User: The target is a halocyanin domain-containing protein from Halobacteria, possibly a single domain of it: MYKTITSGRGNDYGNENETFDGWLDDVNNYTGVVDKMDVEQPEVVVGAEGNRGSFAFEPAAIKVSRGTTVKWVWTGEGGYHNVVDEGSSFESDLVQEEGSTFTHTFDSSGVYKYACTPHEALGMKGVIVVE

The starting binder is an antibody Fv: VH: EVQLVESGGGVVQPGGSLRLSCAASGFTDEASTMHWVRQAPGKGLEWVSVIYYDGSRKYYADSVKGRFSISRDDSKNSLYLQMNSLRTEDTALYYCAKVTYTIDPEAPDGVKTTVVWGQGTTVTVSS VL: QSVLTQPPSASGTPGQRVTISCSGSSSIIRKYVINWYQQLPGTAPKLLIYSIDERASGVPDRFSGSKSGTSASLAISGLQSEDEADYYCAAHIPNSPWVFGGGTKLTVL

Modelled complex:
Amino acid sequence: MYKTITSGRGNDYGNENETFDGWLDDVNNYTGVVDKMDVEQPEVVVGAEGNRGSFAFEPAAIKVSRGTTVKWVWTGEGGYHNVVDEGSSFESDLVQEEGSTFTHTFDSSGVYKYACTPHEALGMKGVIVVE
Amino acid sequence: EVQLVESGGGVVQPGGSLRLSCAASGFTDEASTMHWVRQAPGKGLEWVSVIYYDGSRKYYADSVKGRFSISRDDSKNSLYLQMNSLRTEDTALYYCAKVTYTIDPEAPDGVKTTVVWGQGTTVTVSS
Amino acid sequence: QSVLTQPPSASGTPGQRVTISCSGSSSIIRKYVINWYQQLPGTAPKLLIYSIDERASGVPDRFSGSKSGTSASLAISGLQSEDEADYYCAAHIPNSPWVFGGGTKLTVL
């Protein structure tokens, strides 16, 4: 298994987690990039427990194949959340209702850094690695 | 308790430069964003710029992009706005503001937002 | 012209309920947090409502926020003379954390 793509950092000696130029440094539920390349529609939980509340995307980082549709699913916890790409390639509505969903299909390889804009400063951030 | 005091305003001709400062008491290790917001005489509020808690992400209003530069110096608890190539439409009262997010179990969603504003410093650009 | 549109003025008498609207495109209102700020004459603004409907610390419960469709609203019940101020809605849009509405001058008659 090859290492995941990291944007802007060199090799981290003794560090098992990608840092994505520090994007996930303050994300306390980040434990590594979860490999979802063989999953037809991976899911990410919105409003998962993390970052001292219901302020997490779980998993915080996933790796998917080009052409994969990722589905974000709201818990209804932590108030209003959205899913917003730093590069503006995807933006969900701002919703709070349990069971709400948002999908995006990733056709281009790369690293997609995203956040919940009202809770970004608390660490509500994620990454999609597309290969 | 955070208090913000702006300084560095003044009168300058078009094409000139000014550097605004915002001194903050009570900078903490809490995640926060720092902003400049301006208000032209008799007009509404206009957001100018933000610098994020990581110190590297900076965003600007289109009206000032390429002319203004925001920075912070945490060792001095200070926020700065370097304003170059000033125009008459930049005439305004300039506020700094700090947005802080605090975990609060008694809040309905578990988080409280606080925004602290300074008193503003006046910039006048006239020939 | 502001991306967020507010009526330029509103008025009421003491004890009444006043609602101030903040209209934008459906994508802006649907996608982004709307905050409300109060600016008393000659003072800096202060946060009233954050995250659409949460009152800031020290704000009386007669102030409330909501959103519906393409607009957000600030409601003030039990209007008092001290509520005479300018009121601004603001949206957190990517790469521009605060986009302010044009402001509403509230007069208490």

Where does it sit?

Model: Mostly on loops, and on a short helix spanning Glu120 to Leu122. H: and L: mark the antibody's heavy and light chains, each numbered sequentially; unprefixed residues are the target's. The heavy chain covers the helix, Arg52 and Phe55, while the light chain reaches Tyr80, Val84, Glu91 to Leu94, Thr117 and Pro118. All structures and outcomes here are computed, and none is measured.

Each mutant builds on the parent, the best design so far.

User: Give me a call on H:Y53R with H:G110P and L:Y32I: keep, cut or indifferent?

Model: Cut; predicted binding worsens. H:Tyr53 rests on Ala121 and hydrogen-bonds to Lys125, whereas arginine finds no lasting partner. Isoleucine lacks the hydroxyl for L:Tyr32's bond to Glu91. H:Pro110 settles against Phe55, but that apparently cannot cover the losses.

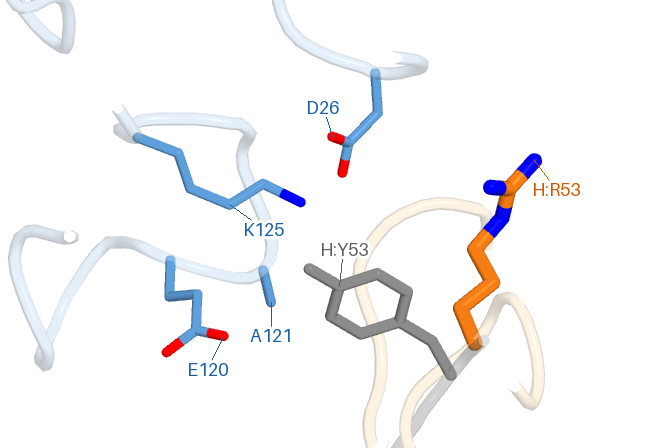
H:Y53R near Glu120, Ala121 and Lys125, with the old side chain gray, the new one orange and target residues blue. Each close-up shows one of several predicted models, with close polar atoms joined by dashes; some don't hold up in repeat predictions, and the text doesn't count them.

User: After L:H92K, does the binder attach better?

Model: No, it is predicted to attach less well. L:His92 lies against Thr117, which the flexible lysine only brushes, and H:Asp109 loses touch with Gly78. The looser fit may explain it.

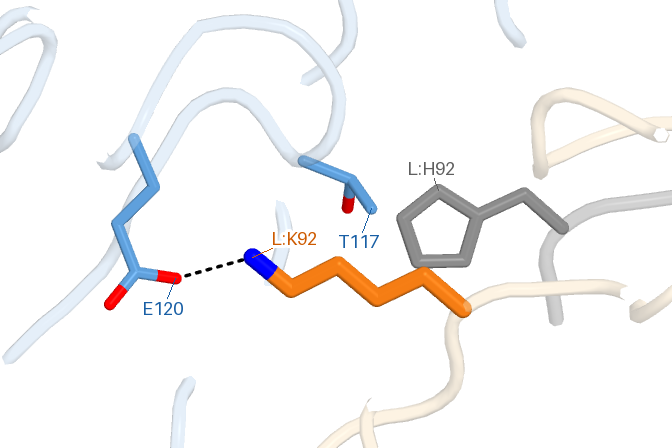
L:H92K with Thr117 and Glu120.

User: Is L:V33L plus L:P94F a gain or a loss?

Model: A large predicted loss. In the parent, L:Val33 sits on Leu94 and Pro118, and L:Pro94 on Val84. Both replacements are bulkier, but the mutant cannot be placed reliably on the target, so contacts offer no explanation.

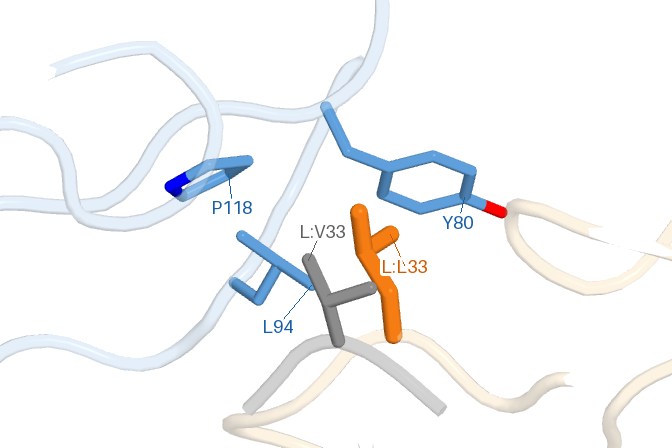
L:V33L with Tyr80, Leu94 and Pro118.

User: Would L:H92K, L:P94F and L:N95G together hurt the grip?

Model: No, they are predicted to improve it, and this becomes the parent. Where proline meets only Val84, L:Phe94 spreads over Trp23, Val84 to Glu86, Tyr114, Ala115 and Thr117. L:Lys92 still just brushes Thr117, and L:Gly95 grazes Glu120. H:Tyr53 lets go, while H:Tyr52 gains a hydrogen bond to Glu120. The ring's broad coverage plausibly helps, perhaps with glycine letting the loop adjust, but the credit belongs to the set.

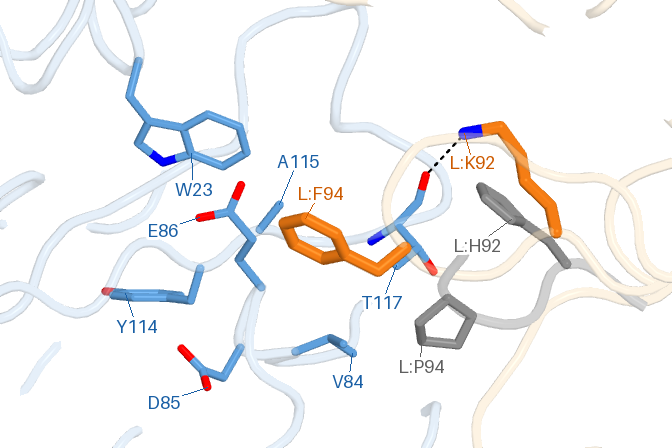
L:P94F and L:H92K with Trp23, Val84, Tyr114, Ala115 and Thr117.

User: Is the mutant with H:I103N, L:Y32R and L:S96L going to bind worse?

Model: Yes, far worse by prediction, with no dependable binding position. It gives up H:Ile103's nonpolar contact with Arg52 and Phe55, and the L:Tyr32 ring that touches Thr117 and bonds to Glu91. L:Ser96 only skims Glu120. Any of the three could be responsible.

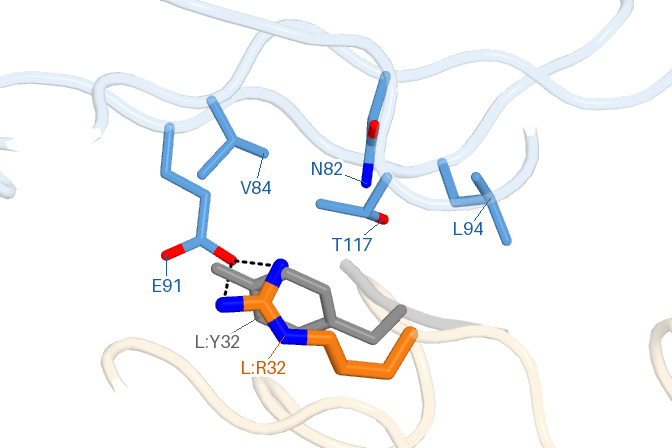
L:Y32R with Val84, Glu91 and Thr117.

User: I'm worried H:Y52W might wreck binding. Should I be?

Model: No, it is expected to enhance binding, and it is carried forward. Tryptophan gives up tyrosine's hydrogen bond to Glu120 but lies across both Glu120 and Ala121. Elsewhere, L:Lys67 bonds to the Leu94 backbone. Covering the helix with a broader ring seems worth more than the old polar link.

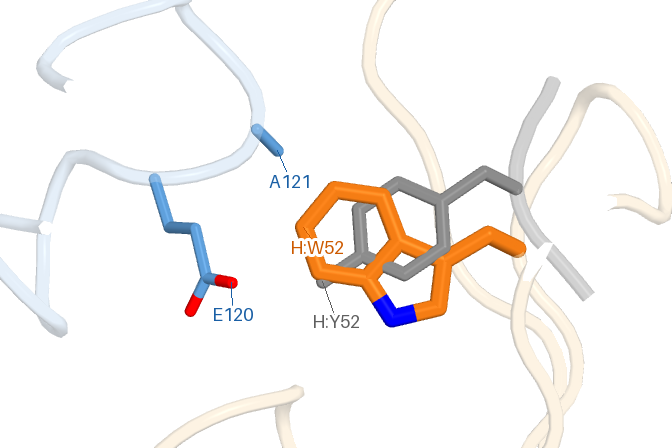
H:Y52W with Glu120 and Ala121.

User: What's the call on H:A31I, H:D109Q and L:K31Y?

Model: Cut; modelled binding worsens sharply. H:Ile31 adds contact with Arg52, Ala121 and Leu122, but H:Gln109 abandons Gly78 and Gly79 for Tyr80 and His119, and L:Tyr31 cannot keep lysine's salt bridge to Glu91. The binder shifts, pulling H:Trp52 off Glu120 and H:Val111 off Phe55, which may outweigh the added packing.

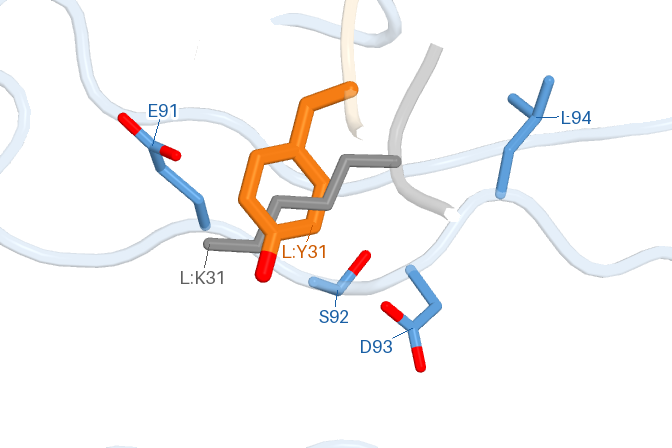
L:K31Y with Glu91, Ser92, Asp93 and Leu94.

User: Does it attach better with H:D54V, H:R57S and L:K31Y?

Model: No, less well in the prediction. H:Val54 picks up Asp26, but serine is too short to replace H:Arg57 against Trp23 and has no charge to pair with Glu120. The Glu91 salt bridge goes too, and the binder moves, losing L:Tyr32's bond to Glu91. Removing positive partners for these glutamates is a likely cost.

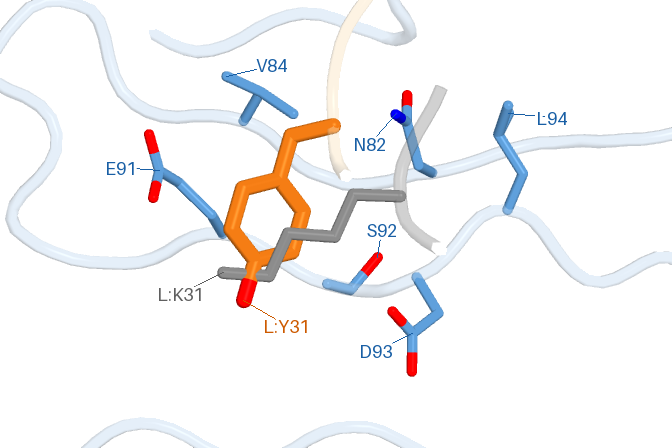
L:K31Y with Asn82, Glu91 and Ser92.

User: Gain or loss for H:T113G?

Model: A large computed loss, although neither residue has a stable target contact. H:Tyr101 leaves Leu122, L:Tyr32 leaves Thr117, and L:Lys67 loses its bond. Threonine may brace the CDR-H3 loop, which glycine would loosen, but the contacts do not establish that.

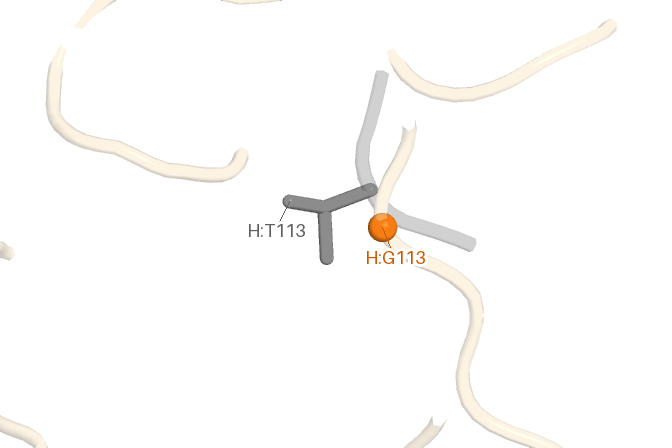
H:T113G, with no target residue near enough to draw.

User: Would L:K31Y, L:I52Y and L:S96Y weaken its hold?

Model: Yes, severely, the prediction says, and no credible complex emerges. Tyrosines replace the lysine paired with Glu91, the isoleucine against Tyr80 and a small serine near Glu120. Crowding or the missing charge could be to blame.

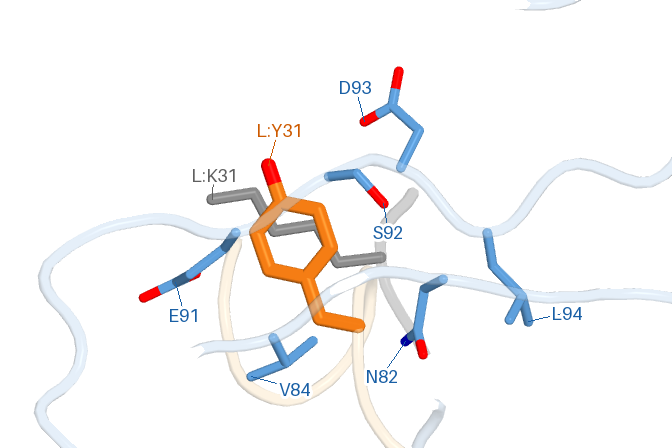
L:K31Y with Asn82, Val84 and Glu91.

User: Will L:V33I with L:S51H and L:F94N bind worse?

Model: Yes, it is predicted to bind much worse, and its placement is unresolved. Small, polar asparagine is unlikely to cover L:Phe94's patch around Trp23, Val84 and Ala115. The other mutations add bulk by Leu94, Pro118 and Tyr80, so the lost ring is only one suspect.

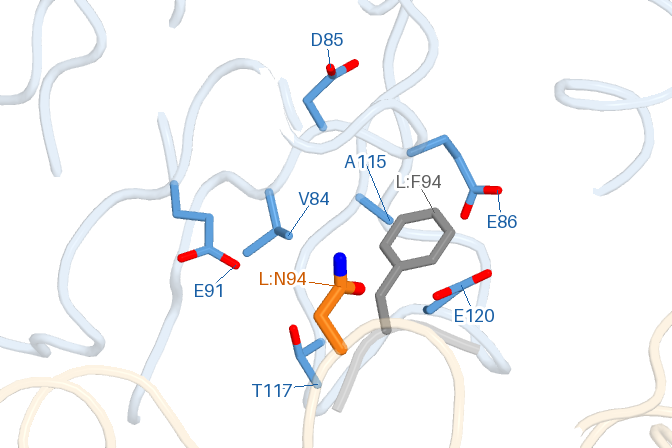
L:F94N with Val84, Glu86, Ala115 and Thr117.

User: Should I worry about L:R30E?

Model: No, predicted binding stays about level, and the parent is retained. The salt bridge to Asp93 gives way to neighbouring negative charges, yet the backbone-to-backbone hydrogen bond with Leu94 survives, and H:Ile103 gains Leu122. The backbone may matter more here than the charge.

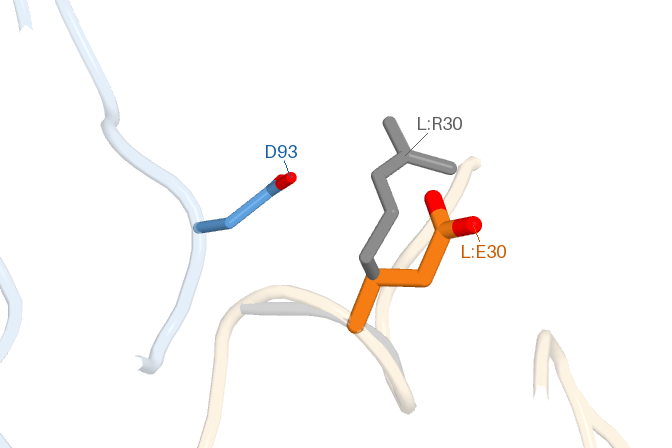
L:R30E with Asp93.

User: Keep or cut H:D29S?

Model: Cut; computed binding declines. Neither aspartate nor serine holds on to the target. H:Tyr101 loses Leu122 as H:Ile103 gains it, and L:Lys67's bond disappears. Any effect seems indirect, and these contacts leave its cause unclear.

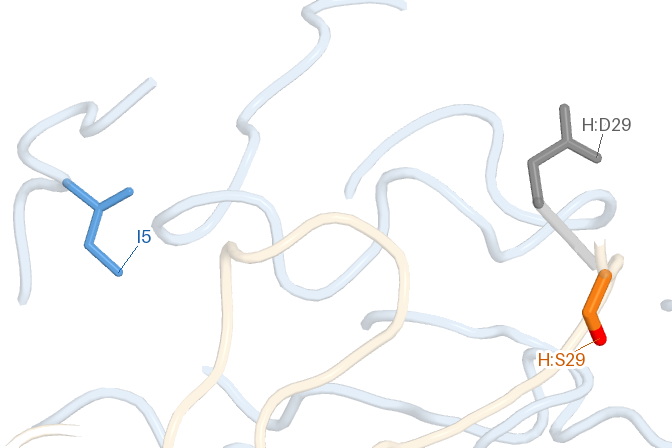
H:D29S with Ile5.

User: And does H:D29I attach better than the parent?

Model: No, it is modelled as weaker. Isoleucine also stays clear of the target. Despite new contacts, including H:Tyr53 with Asp26, H:Trp52 leaves Ala121 and H:Arg57 loses its Glu120 salt bridge. With polar and nonpolar replacements both falling short, aspartate may help shape the heavy-chain loops.

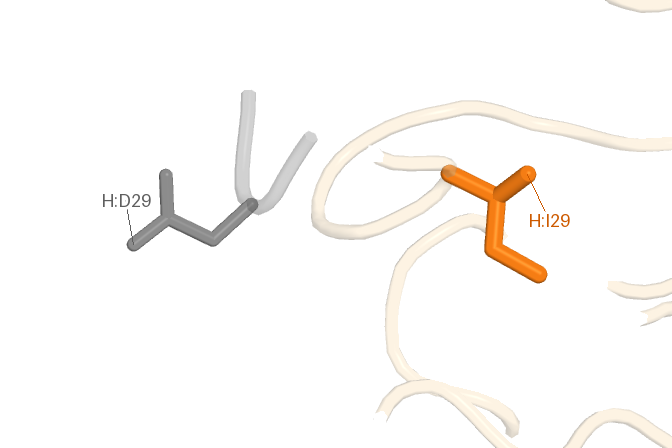
H:D29I, with the old binder overlaid on the new pose and no target residue near enough to draw.

User: Are H:W52Y, H:I103Y and L:K31I a gain or a loss?

Model: A large loss, as predicted. H:Tyr52 regains its Glu120 bond, and H:Tyr103 trades Arg52 for Phe55. L:Ile31 keeps the backbone bond to Asn82 but loses the Glu91 salt bridge. The binder shifts, breaking L:Tyr32's bond to Glu91 as well. Every replacement of L:Lys31 so far accompanies a predicted decline, though always alongside other mutations.

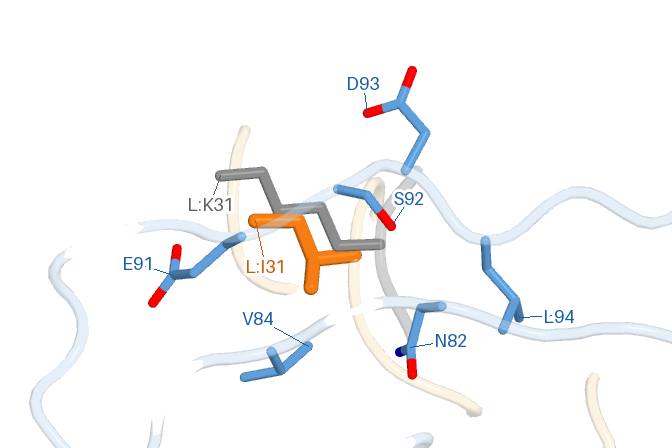
L:K31I with Asn82, Val84 and Glu91.

User: Would L:V33L with L:P97R hurt the grip?

Model: No, the predicted grip improves, making this the parent. Leucine keeps Leu94 and Pro118 and stretches to Tyr80, a good match for that nonpolar surface. L:Arg97 has no persistent contact, but L:Lys92 now leans on Pro118, so an indirect contribution is possible. L:V33L fares very badly earlier with only L:P94F beside it, which suggests that the surrounding residues matter.

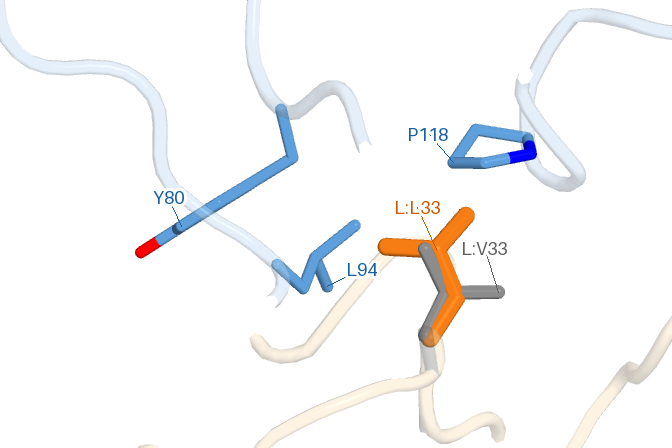
L:V33L with Tyr80, Leu94 and Pro118.

User: Is H:D109E plus L:S96R going to bind worse?

Model: Yes, worse by prediction. H:Asp109 only skims the target in this parent, whereas the longer glutamate hydrogen-bonds to the Tyr80 backbone, and L:Arg96 reaches Ala121. However, L:Lys92 loses its packing on Pro118 and its bonds to the Thr117 and Pro118 backbone, perhaps the costlier change.

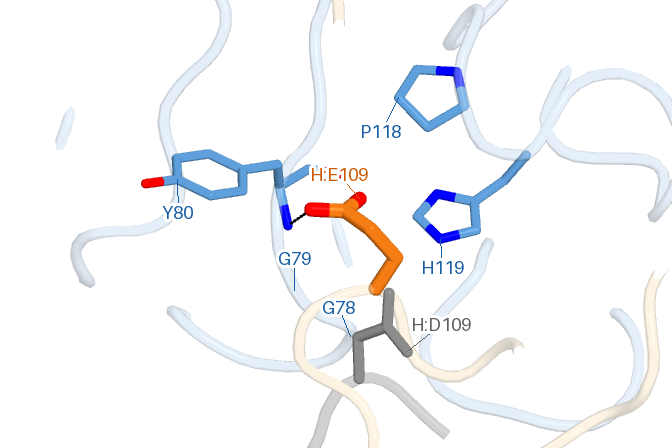
H:D109E with Gly78, Gly79, Tyr80 and His119.

User: Which design comes out best overall?

Model: The one carrying H:Y52W, L:V33L, L:H92K, L:P94F, L:N95G and L:P97R. It is predicted to bind far better than the start, with a confidently modelled interface.

Its sequence is: VH: EVQLVESGGGVVQPGGSLRLSCAASGFTDEASTMHWVRQAPGKGLEWVSVIWYDGSRKYYADSVKGRFSISRDDSKNSLYLQMNSLRTEDTALYYCAKVTYTIDPEAPDGVKTTVVWGQGTTVTVSS VL: QSVLTQPPSASGTPGQRVTISCSGSSSIIRKYLINWYQQLPGTAPKLLIYSIDERASGVPDRFSGSKSGTSASLAISGLQSEDEADYYCAAKIFGSRWVFGGGTKLTVL

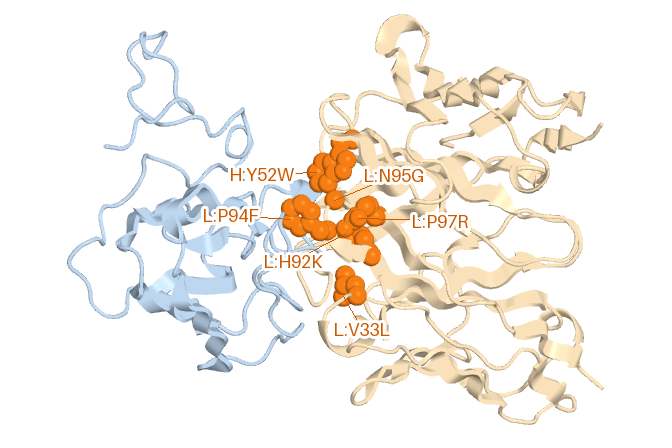
The final complex, with the target pale blue, the binder pale orange and side chains that differ from the start as orange spheres.

User: So what does this target want from a binder?

Model: The predictions favor broad rings at two places: H:Trp52 over Glu120 and Ala121, and L:Phe94 across the patch around Trp23, Val84, Ala115 and Thr117. The tryptophan is the only improvement isolated by a single mutation. Nonpolar packing fills in around them, with L:Leu33 on Tyr80, Leu94 and Pro118, L:Ile52 on Tyr80, H:Ile103 on Arg52, and H:Tyr101 and H:Val111 around Ala121, Leu122 and Phe55.

They also favor keeping H:Arg57 against Glu120, and L:Lys31 and L:Tyr32 against Glu91, though that evidence comes from combined mutations. L:Lys92 bonds to the Thr117 and Pro118 backbone, but appears to need suitable neighbours, such as L:Phe94 and L:Gly95. L:Arg30 tolerates charge reversal with its backbone bond intact.

Avoid stripping the glutamates of their partners, or adding contacts that displace existing ones. Avoid also treating residues without target contacts as free to change: replacing H:Asp29 weakens predicted binding, and glycine in place of H:Thr113 weakens it greatly.